The target was [ribosomal protein bS18]-alanine N-acetyltransferase from Psychrosphaera.

Target sequence: MKTKLEELNHSHISELAAIEVSAHVTPWTEKIIRQSFGPRSHNVGLFEVDRGQYRLIGYYFSDHIAGEVSLENICISEAYQGRGLSKLLMANLIEHSKQIGATEIWLEVRSSNTPAIALYEAYGFSQEGVRSKYYTIPDSSLKEDALMMKLAL

Starting minibinder sequence: MEFSESEMSFGRQYLARKAKRFLREHGDVTEDDIKQIVADYVRENYGGEVSDEQKKQLDEIVEYLKVRVGL

Computed backbone of the complex, before any changes:
């Protein structure tokens, strides 16, 4: 499988919304996706290249203020999960963050998402604290804690 | 007494996510909303009084949050 990383723009919004619905527990709406493009954002798509055609299969959204990068969203399309493709997105985020002179990257993850936490720890992220009852559990009035993690660059 | 760099860094990130969630849920956010979000955080995590230096640091967080939500 051949892949390419390219910066996202407004032409990708329909594909992004479709992947969000299939891959996230609490997907971003199209409105939120639109609002996530701004002067301090860096949003990158992972594309499968097939016969000269590009298909969006994953992405991340980030922003950068005062040396702090925030990873706001990272996603691999459901059909492409379990292939280690998120590593391509993480490597790009970290390299870009270093290139722009950031001193740290922050992210937030559901406390139950053990595979994602393990991945982030493997990249050197440390657990910094918990946001109690932040994430909605689908079809429930219950909420799940969010773990705040940081990578020092 | 002032907040540590670790407390400030965590607070900025924690509150930015709260402020962005507020914006998503209500469709809009004002500076007064931001100030209320910060005030609630202080009450919940620090109980009562903050020093004059901590008040200045919280004002810096308010300005940071305004940037994060596009004010």
């Amino acid at each position: 499988m051949k892949t390419k990383l390219e910066e996202l723009n407004h032409s990708h919004i329909s594909e992004l919304a479709a992947i969000e619905v299939s891959a996230h527990v609490t997907p971003w709406t199209e409105k939120i996706i639109r609002q996530s493009f701004g002067p301090r954002s860096h949003n990158v798509g992972l594309f499968e290249v097939d016969r000269g055609q590009y298909r969006l299969i994953g992405y991340y959204f980030s922003d950068h203020i005062a040396g702090e990068v925030s990873l706001e969203n990272i996603c691999i399309s459901e059909a492409y999960q379990g292939r280690g493709l998120s590593k391509l997105l993480m490597a790009n985020l970290i390299e870009h963050s270093k290139q722009i002179g950031a001193t740290e990257i922050w992210l937030e993850v559901r406390s139950s998402n053990t595979p994602a936490i393990a991945l982030y720890e493997a990249y050197g992220f440390s657990q910094e604290g918990v946001r109690s009852k932040y994430y909605t559990i689908p079809d429930s009035s219950l909420k799940e804690d969010a773990l705040m993690m940081k990578l020092a660059l | 007494m002032e907040f540590s760099e670790s407390e400030m860094s965590f607070g900025r990130q924690y509150l930015a996510r709260k402020a962005k969630r507020f914006l998503r849920e209500h469709g809009d956010v004002t500076e007064d909303d931001i100030k209320q979000i910060v005030a609630d955080y202080v009450r919940e995590n620090y109980g009562g009084e903050v020093s004059d230096e901590q008040k200045k640091q919280l004002d810096e967080i308010v300005e940071y949050l305004k940037v994060r939500v596009g004010l």

Every structure, gain, loss and neutral effect described here was computed rather than measured.

## Variant 1: R68M

The starting design was the first template, meaning the best design so far, from which a variant was built and against which it was judged. R68M replaced the binder's helix 3 Arg68, which formed salt bridges with target Asp63 and Glu72 and lay against Ile65. The predicted binding call was no change, so the template stayed. Met68 kept only the Ile65 contact, suggesting that the salt bridges gave little net benefit.

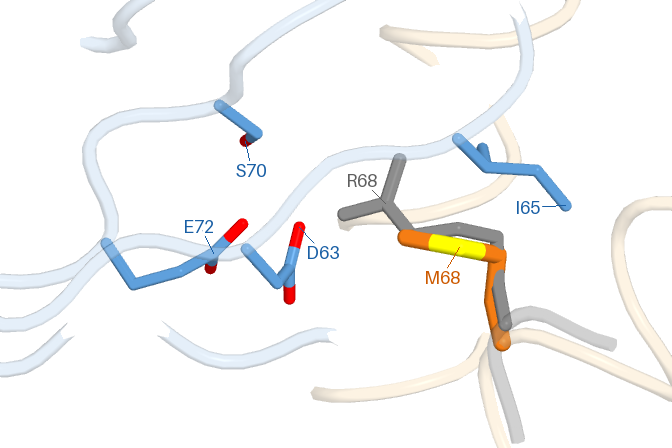
R68M is shown with the old side chain gray, the new one orange, and target Asp63, Ile65, Ser70 and Glu72 blue. In every panel, a dashed line is a polar contact in that particular model; the text goes by what most predictions agree on, which may be fewer bonds.

## Variant 2: S9M/V67W

Binder Ser9, in helix 1, hydrogen-bonded to target Glu104, while Val67, in helix 3, rested against target Arg40 and Ile65. For S9M/V67W, predicted binding deteriorated, and the variant was dropped. It could not be placed reliably on the target. Added bulk or the missing serine hydroxyl may have been responsible.

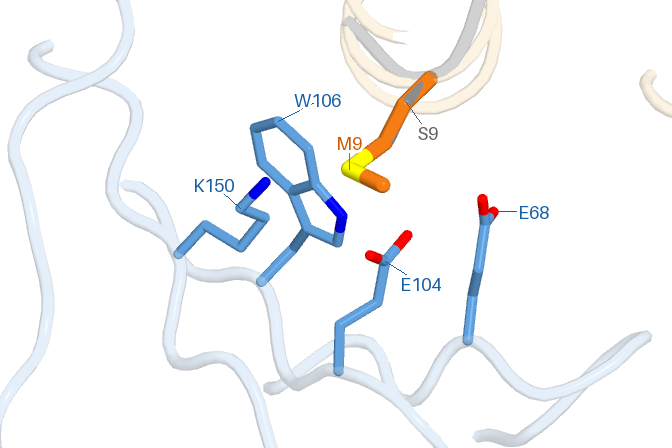
S9M is overlaid on the template's pose, near target Glu68, Glu104, Trp106 and Lys150.

## Variant 3: F10V/Y14F/K20L

In binder helix 1, Phe10 touched target Trp106, Glu128, Gly129 and Met148, Tyr14 touched target Arg131, and Lys20 paired with target Asp63 and Glu72. With F10V/Y14F/K20L, modelled binding stayed put, as did the template.

The binder shifted, with Val10 still against target Trp106 and Met148, Phe14 reaching target Tyr134 and Met148, and Leu20 only grazing the acids. Binder Ser9 and Arg12 lost their polar links, while Arg24 gained links to target Ser36 and Glu72. These changes may have cancelled out.

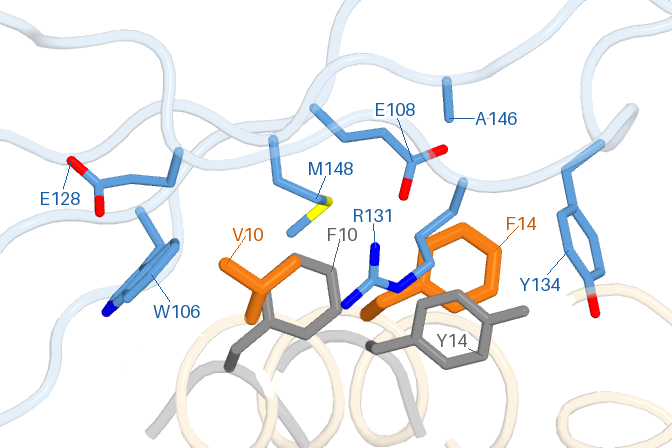
F10V and Y14F are shown among target residues including Trp106, Glu128, Arg131, Tyr134 and Met148.

## Variant 4: S9Q/R12Y/R24L

Along binder helix 1, Ser9 bonded to target Glu104, Arg12 formed a salt bridge with target Glu68, and Arg24 leaned on target Ile32. The computed call for S9Q/R12Y/R24L was a loss, and it was set aside. No dependable bound structure emerged. Removing the positive charge beside Glu68 was one plausible cause, though any of the replacements could have contributed.

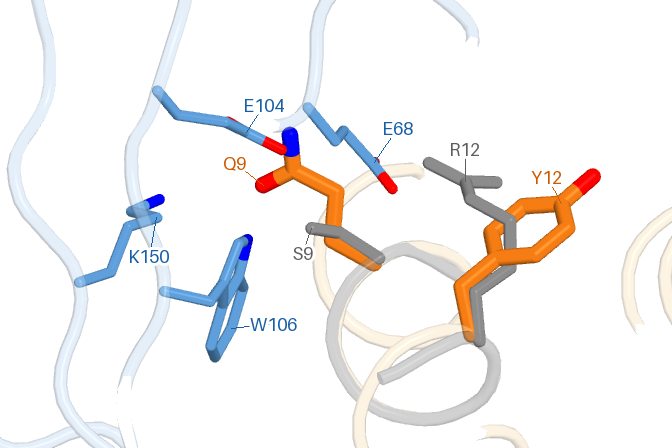
S9Q and R12Y are overlaid on the template's pose, beside target Glu68, Glu104, Trp106 and Lys150.

## Variant 5: R21D

Binder Arg21, in helix 1, lay against target Tyr134 and bonded to its backbone, but also sat near the positive target Lys143. For R21D, predicted binding improved, and this variant became the template.

Asp21 formed a salt bridge with target Arg131, so reversing the charge probably turned repulsion into attraction at this basic patch. Elsewhere, binder Gln13 took over from Arg17 in bonding to target Ser70, and binder Arg24 reached target Trp28.

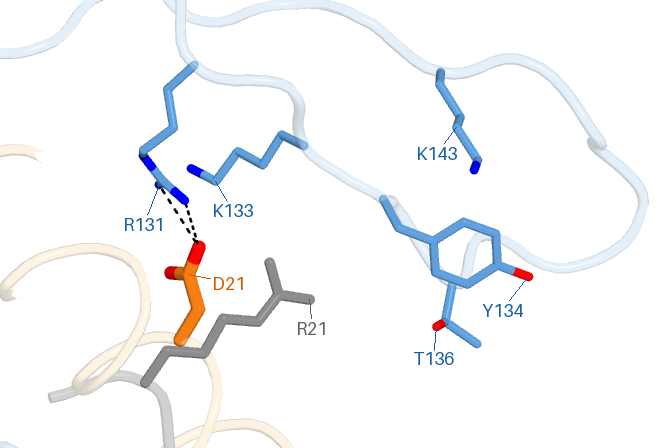
R21D is shown with target Arg131, Lys133, Tyr134, Thr136 and Lys143.

## Variant 6: S9A/Q13M

Binder Ser9 now hydrogen-bonded to target Glu68 and Glu104. Gln13, a turn further along helix 1, bonded to target Glu68 and Ser70 and touched Trp106. With S9A/Q13M, expected binding held level, and the template was kept. Ala9 made little contact, while Met13 lay against target Glu68 and Trp106. The lost hydrogen bonds seemed dispensable, perhaps because water could satisfy the same groups.

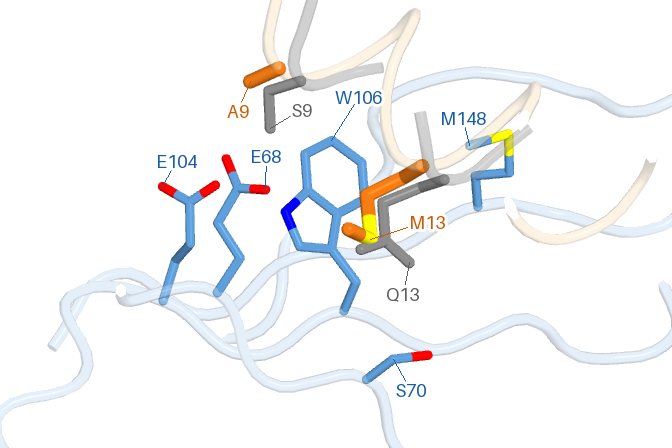
S9A and Q13M are shown near target Glu68, Ser70, Glu104 and Trp106.

## Variant 7: R12E

R12E reversed the charge of the binder's helix 1 Arg12, the salt-bridge partner of target Glu68. The predicted call was a large loss, and the replacement was discarded. The binder's position became uncertain, but the likely explanation was that an acid facing Glu68 exchanged attraction for repulsion.

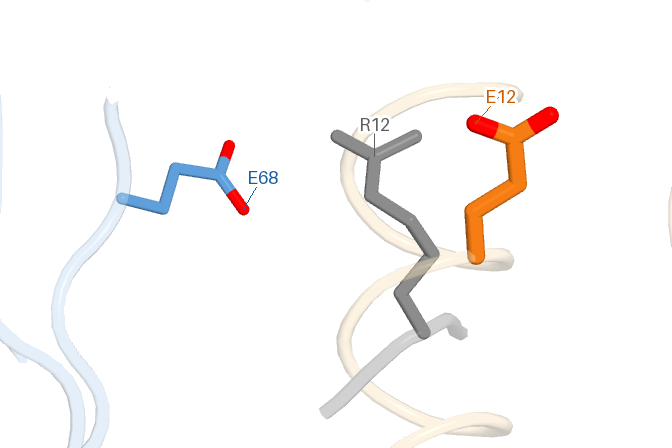
R12E is shown with target Glu68.

## Variant 8: Y14E/L23F

In binder helix 1, Tyr14 rested on target Arg131 and Met148, and Leu23 on target Ile32. For Y14E/L23F, modelled binding deteriorated sharply, leaving the template in place. There was no trustworthy complex to inspect. Glutamate might have complemented Arg131 in charge, but it lacked the ring's packing surface, and phenylalanine could also have crowded Ile32.

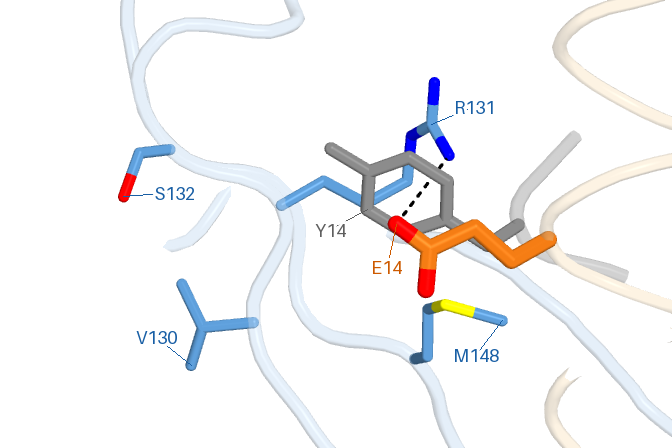
Y14E is shown with target Val130, Arg131, Ser132 and Met148.

## Variant 9: R12H/Y14E

R12H/Y14E replaced the binder arginine paired with target Glu68 and the tyrosine lying on target Arg131 and Met148. Computed binding went down steeply, and neither replacement was kept. The bound arrangement was again unresolved. Suspicion of Y14E grew, but it was never tested alone, and a short, mostly neutral histidine would probably have substituted poorly for Arg12.

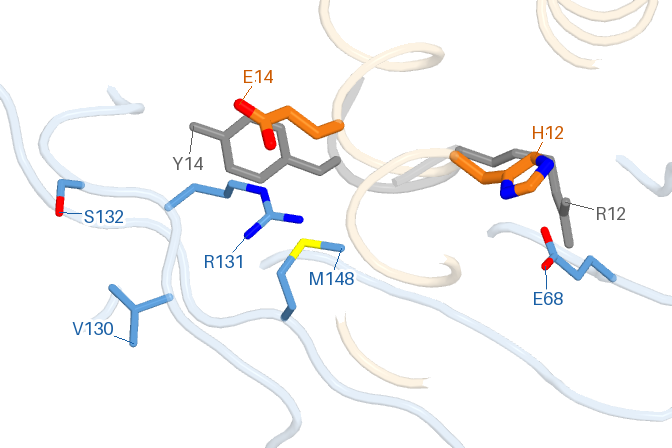
R12H and Y14E are shown near target Glu68, Arg131 and Met148.

## Variant 10: Q13A

Q13A shortened the binder's helix 1 glutamine, which bonded to target Glu68 and Ser70 and touched Trp106. The predicted call was no change, and the template retained Gln13. Ala13 still met Trp106, while binder Arg17 regained its bond to target Ser70, possibly compensating. As with S9A/Q13M, the glutamine's hydrogen bonds appeared optional in this template.

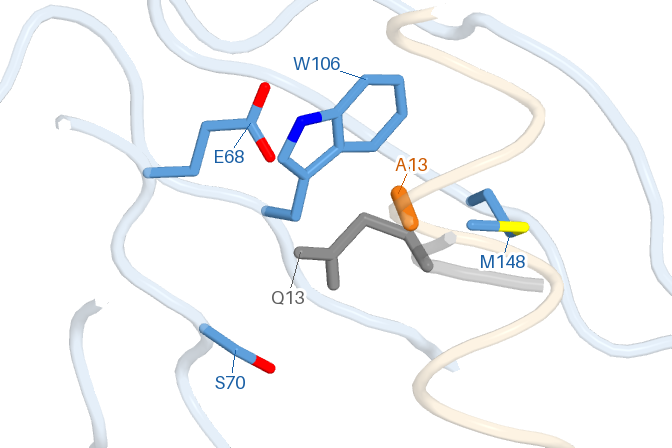
Q13A is shown with target Glu68, Ser70, Trp106 and Met148.

## Variant 11: R17K/K18A/V67L

In binder helix 1, Arg17 bonded to the backbone of target Leu71, paired with Glu108 and touched Leu107 and Arg131. Binder Lys18 lay against that same positive Arg131, and helix 3 Val67 met target Arg40 and Ile65. For R17K/K18A/V67L, expected binding improved, making it the template.

Lys17 settled against target Arg131 and Tyr134, Ala18 made scant contact, and Leu67 kept the valine's partners. Binder Tyr14 gained a backbone hydrogen bond with Arg131, although binder Asp21 lost its salt bridge. Reduced repulsion near Arg131 or fuller packing by leucine may have helped, but the effects were not separated.

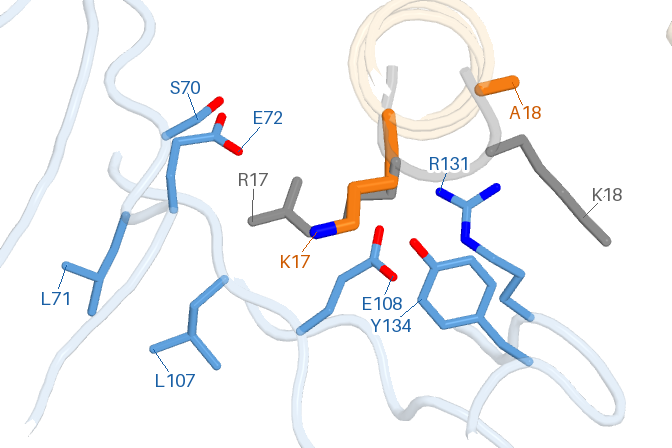
R17K and K18A are shown near target Leu71, Leu107, Glu108, Arg131 and Tyr134.

## Variant 12: Q13L/K17M/R68A

Binder Gln13 contacted target Glu68, Ser70 and Trp106, and binder Lys17 touched target Arg131 and Tyr134. In helix 3, Arg68 paired with target Asp63, touched Ile65 and bonded to Ser70 and the Glu68 backbone. With Q13L/K17M/R68A, predicted binding fell a long way, and the template stood.

Leu13 kept only target Trp106, Met17 lay among target Leu107, Glu108, Arg131 and Met148, and Ala68 hardly reached the target. Together, the replacements may have left the polar surface around target Ser70 covered but short of partners.

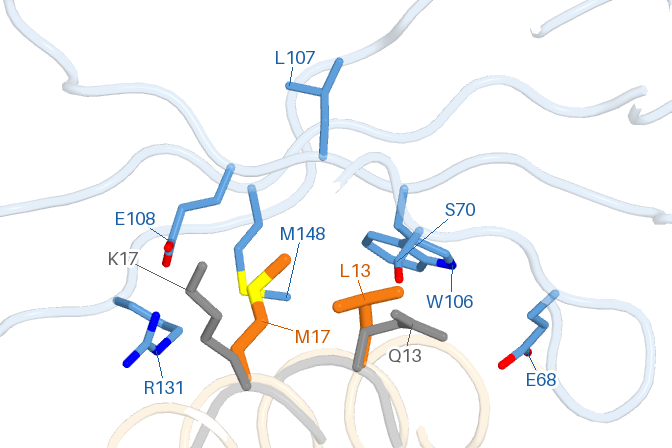
Q13L and K17M are shown near target Glu68, Ser70, Trp106, Glu108 and Arg131.

## Variant 13: D28S/R68A

Binder Asp28 sat in a loop without lasting target contact, while Arg68 engaged target Asp63, Ile65, Glu68 and Ser70. The computed call for D28S/R68A was a gain, and it became the template.

Ser28 also stayed off the interface, Ala68 only brushed target Ile65, and binder Leu67 gained a backbone hydrogen bond with target Arg40. A smaller residue 68 may have let helix 3 settle, though D28S could have contributed. R68A alone therefore seemed unlikely to explain the previous variant's loss.

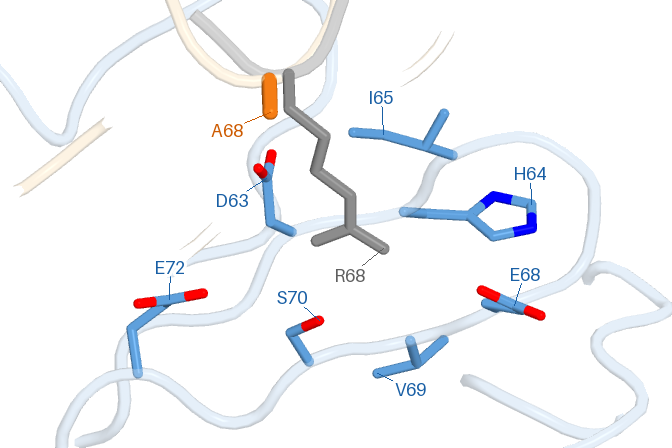
R68A is shown near target Asp63, Ile65, Glu68, Ser70 and Glu72.

## Variant 14: G11M/D21E

In binder helix 1, Gly11 had no persistent target contact, and Asp21 now touched and hydrogen-bonded to target Tyr134. For G11M/D21E, modelled binding deteriorated, and the variant was dropped. Glu21 preserved the Tyr134 contacts, and Met11 found no regular partner. Binder Phe10 lost touch with target Glu128, but other contacts appeared, so the interface offered no clear explanation.

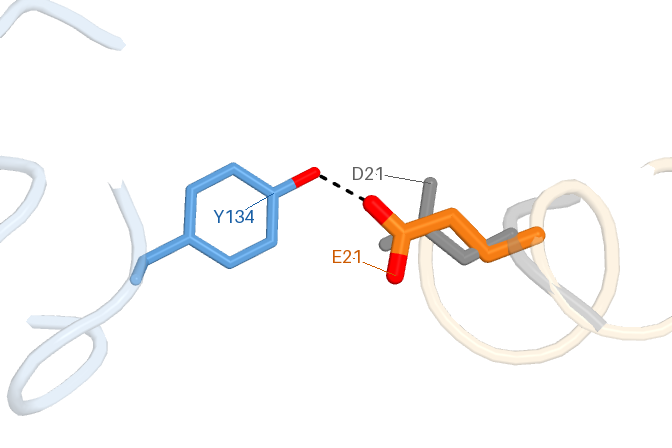
D21E is shown with target Tyr134.

## Variant 15: F10N

The binder's helix 1 Phe10 nestled against target Trp106, Glu128, Gly129 and Met148. With F10N, predicted binding went down, so phenylalanine stayed. Asn10 bonded to the Glu128 backbone but gave up the packing. Since valine had been tolerated alongside other replacements, this patch probably favored nonpolar contact without strictly requiring a ring.

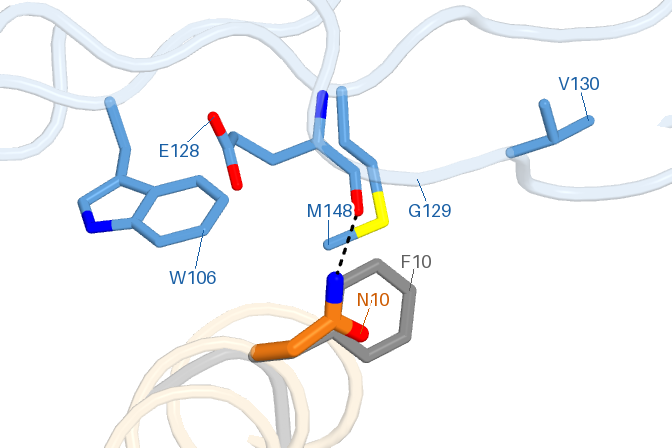
F10N is shown with target Trp106, Glu128, Gly129, Val130 and Met148.

## Variant 16: K20Q/D21I/Y64I

Binder Lys20 paired with target Asp63 and Glu72, and binder Asp21 bonded to target Tyr134. In helix 3, Tyr64 touched target Ile65 and bonded to Glu68. The predicted call for K20Q/D21I/Y64I was a large loss, and the template was unchanged.

Gln20 disengaged, Ile21 kept only packing against target Tyr134, and Ile64 met target Ala66 instead. Binder Leu67 also left target Ile65. Losing several polar links together with helix 3 packing was the likely cost.

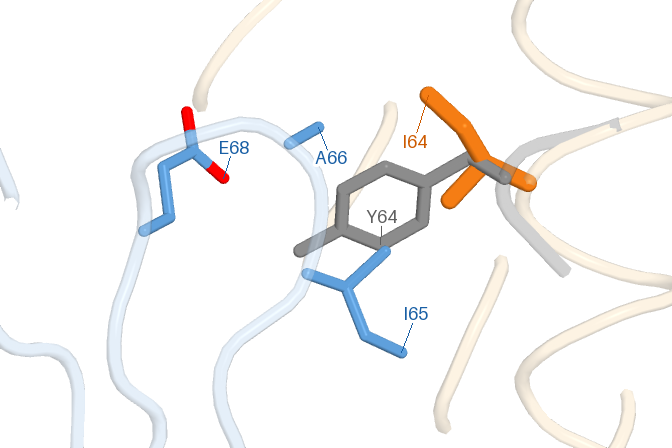
Y64I is shown with target Ile65, Ala66 and Glu68.

## Variant 17: Y64R/L67Y

In binder helix 3, Tyr64 contacted target Ile65 and Glu68, and Leu67 contacted target Arg40 and Ile65. For Y64R/L67Y, computed binding deteriorated greatly, and the variant was rejected. Arg64 formed a salt bridge with Glu68 and bonded to the Ile65 backbone, while Tyr67 kept the leucine's contacts. These apparently favorable interactions did not explain the loss.

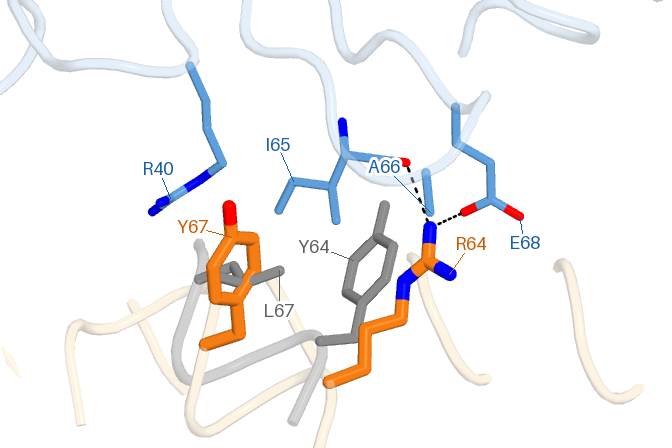
Y64R and L67Y are shown with target Arg40, Ile65, Ala66 and Glu68.

## Final design

Variant 13 was the best overall. It carried R17K/K18A/R21D/D28S/V67L/R68A and was predicted to bind far better than the start.

Final sequence: MEFSESEMSFGRQYLAKAAKDFLREHGSVTEDDIKQIVADYVRENYGGEVSDEQKKQLDEIVEYLKLAVGL

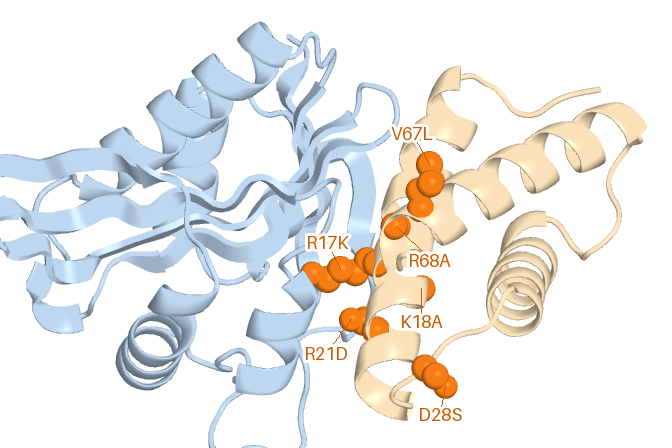
The final complex is shown with the target pale blue, the binder pale orange and side chains differing from the start as orange spheres.

## What the predictions favored

Binder helix 1 carried most of the interface, and the predictions favored matching its charges to the target locally. The clearest cases were positive Arg12 opposite target Glu68, and aspartate rather than arginine at position 21, near target Arg131, Tyr134 and Lys143. They also favored a nonpolar residue 10 against target Trp106 and Met148 and, less certainly, an aromatic residue 14 against target Arg131. Binder Lys20 complemented target Asp63 and Glu72, although it, Ser9 and Gln13 were each replaceable in some setting.

On helix 3, the preferred design placed Tyr64 and Leu67 against target Ile65, followed by a small Ala68. Support for Lys17, Ala18, Ser28, Leu67 and Ala68 came only from combinations.

The predictions argued most directly against an acid at binder position 12 and asparagine at position 10. Combinations containing Y14E or replacing Tyr64 also fared badly, as did making positions 13, 17 and 68 nonpolar together.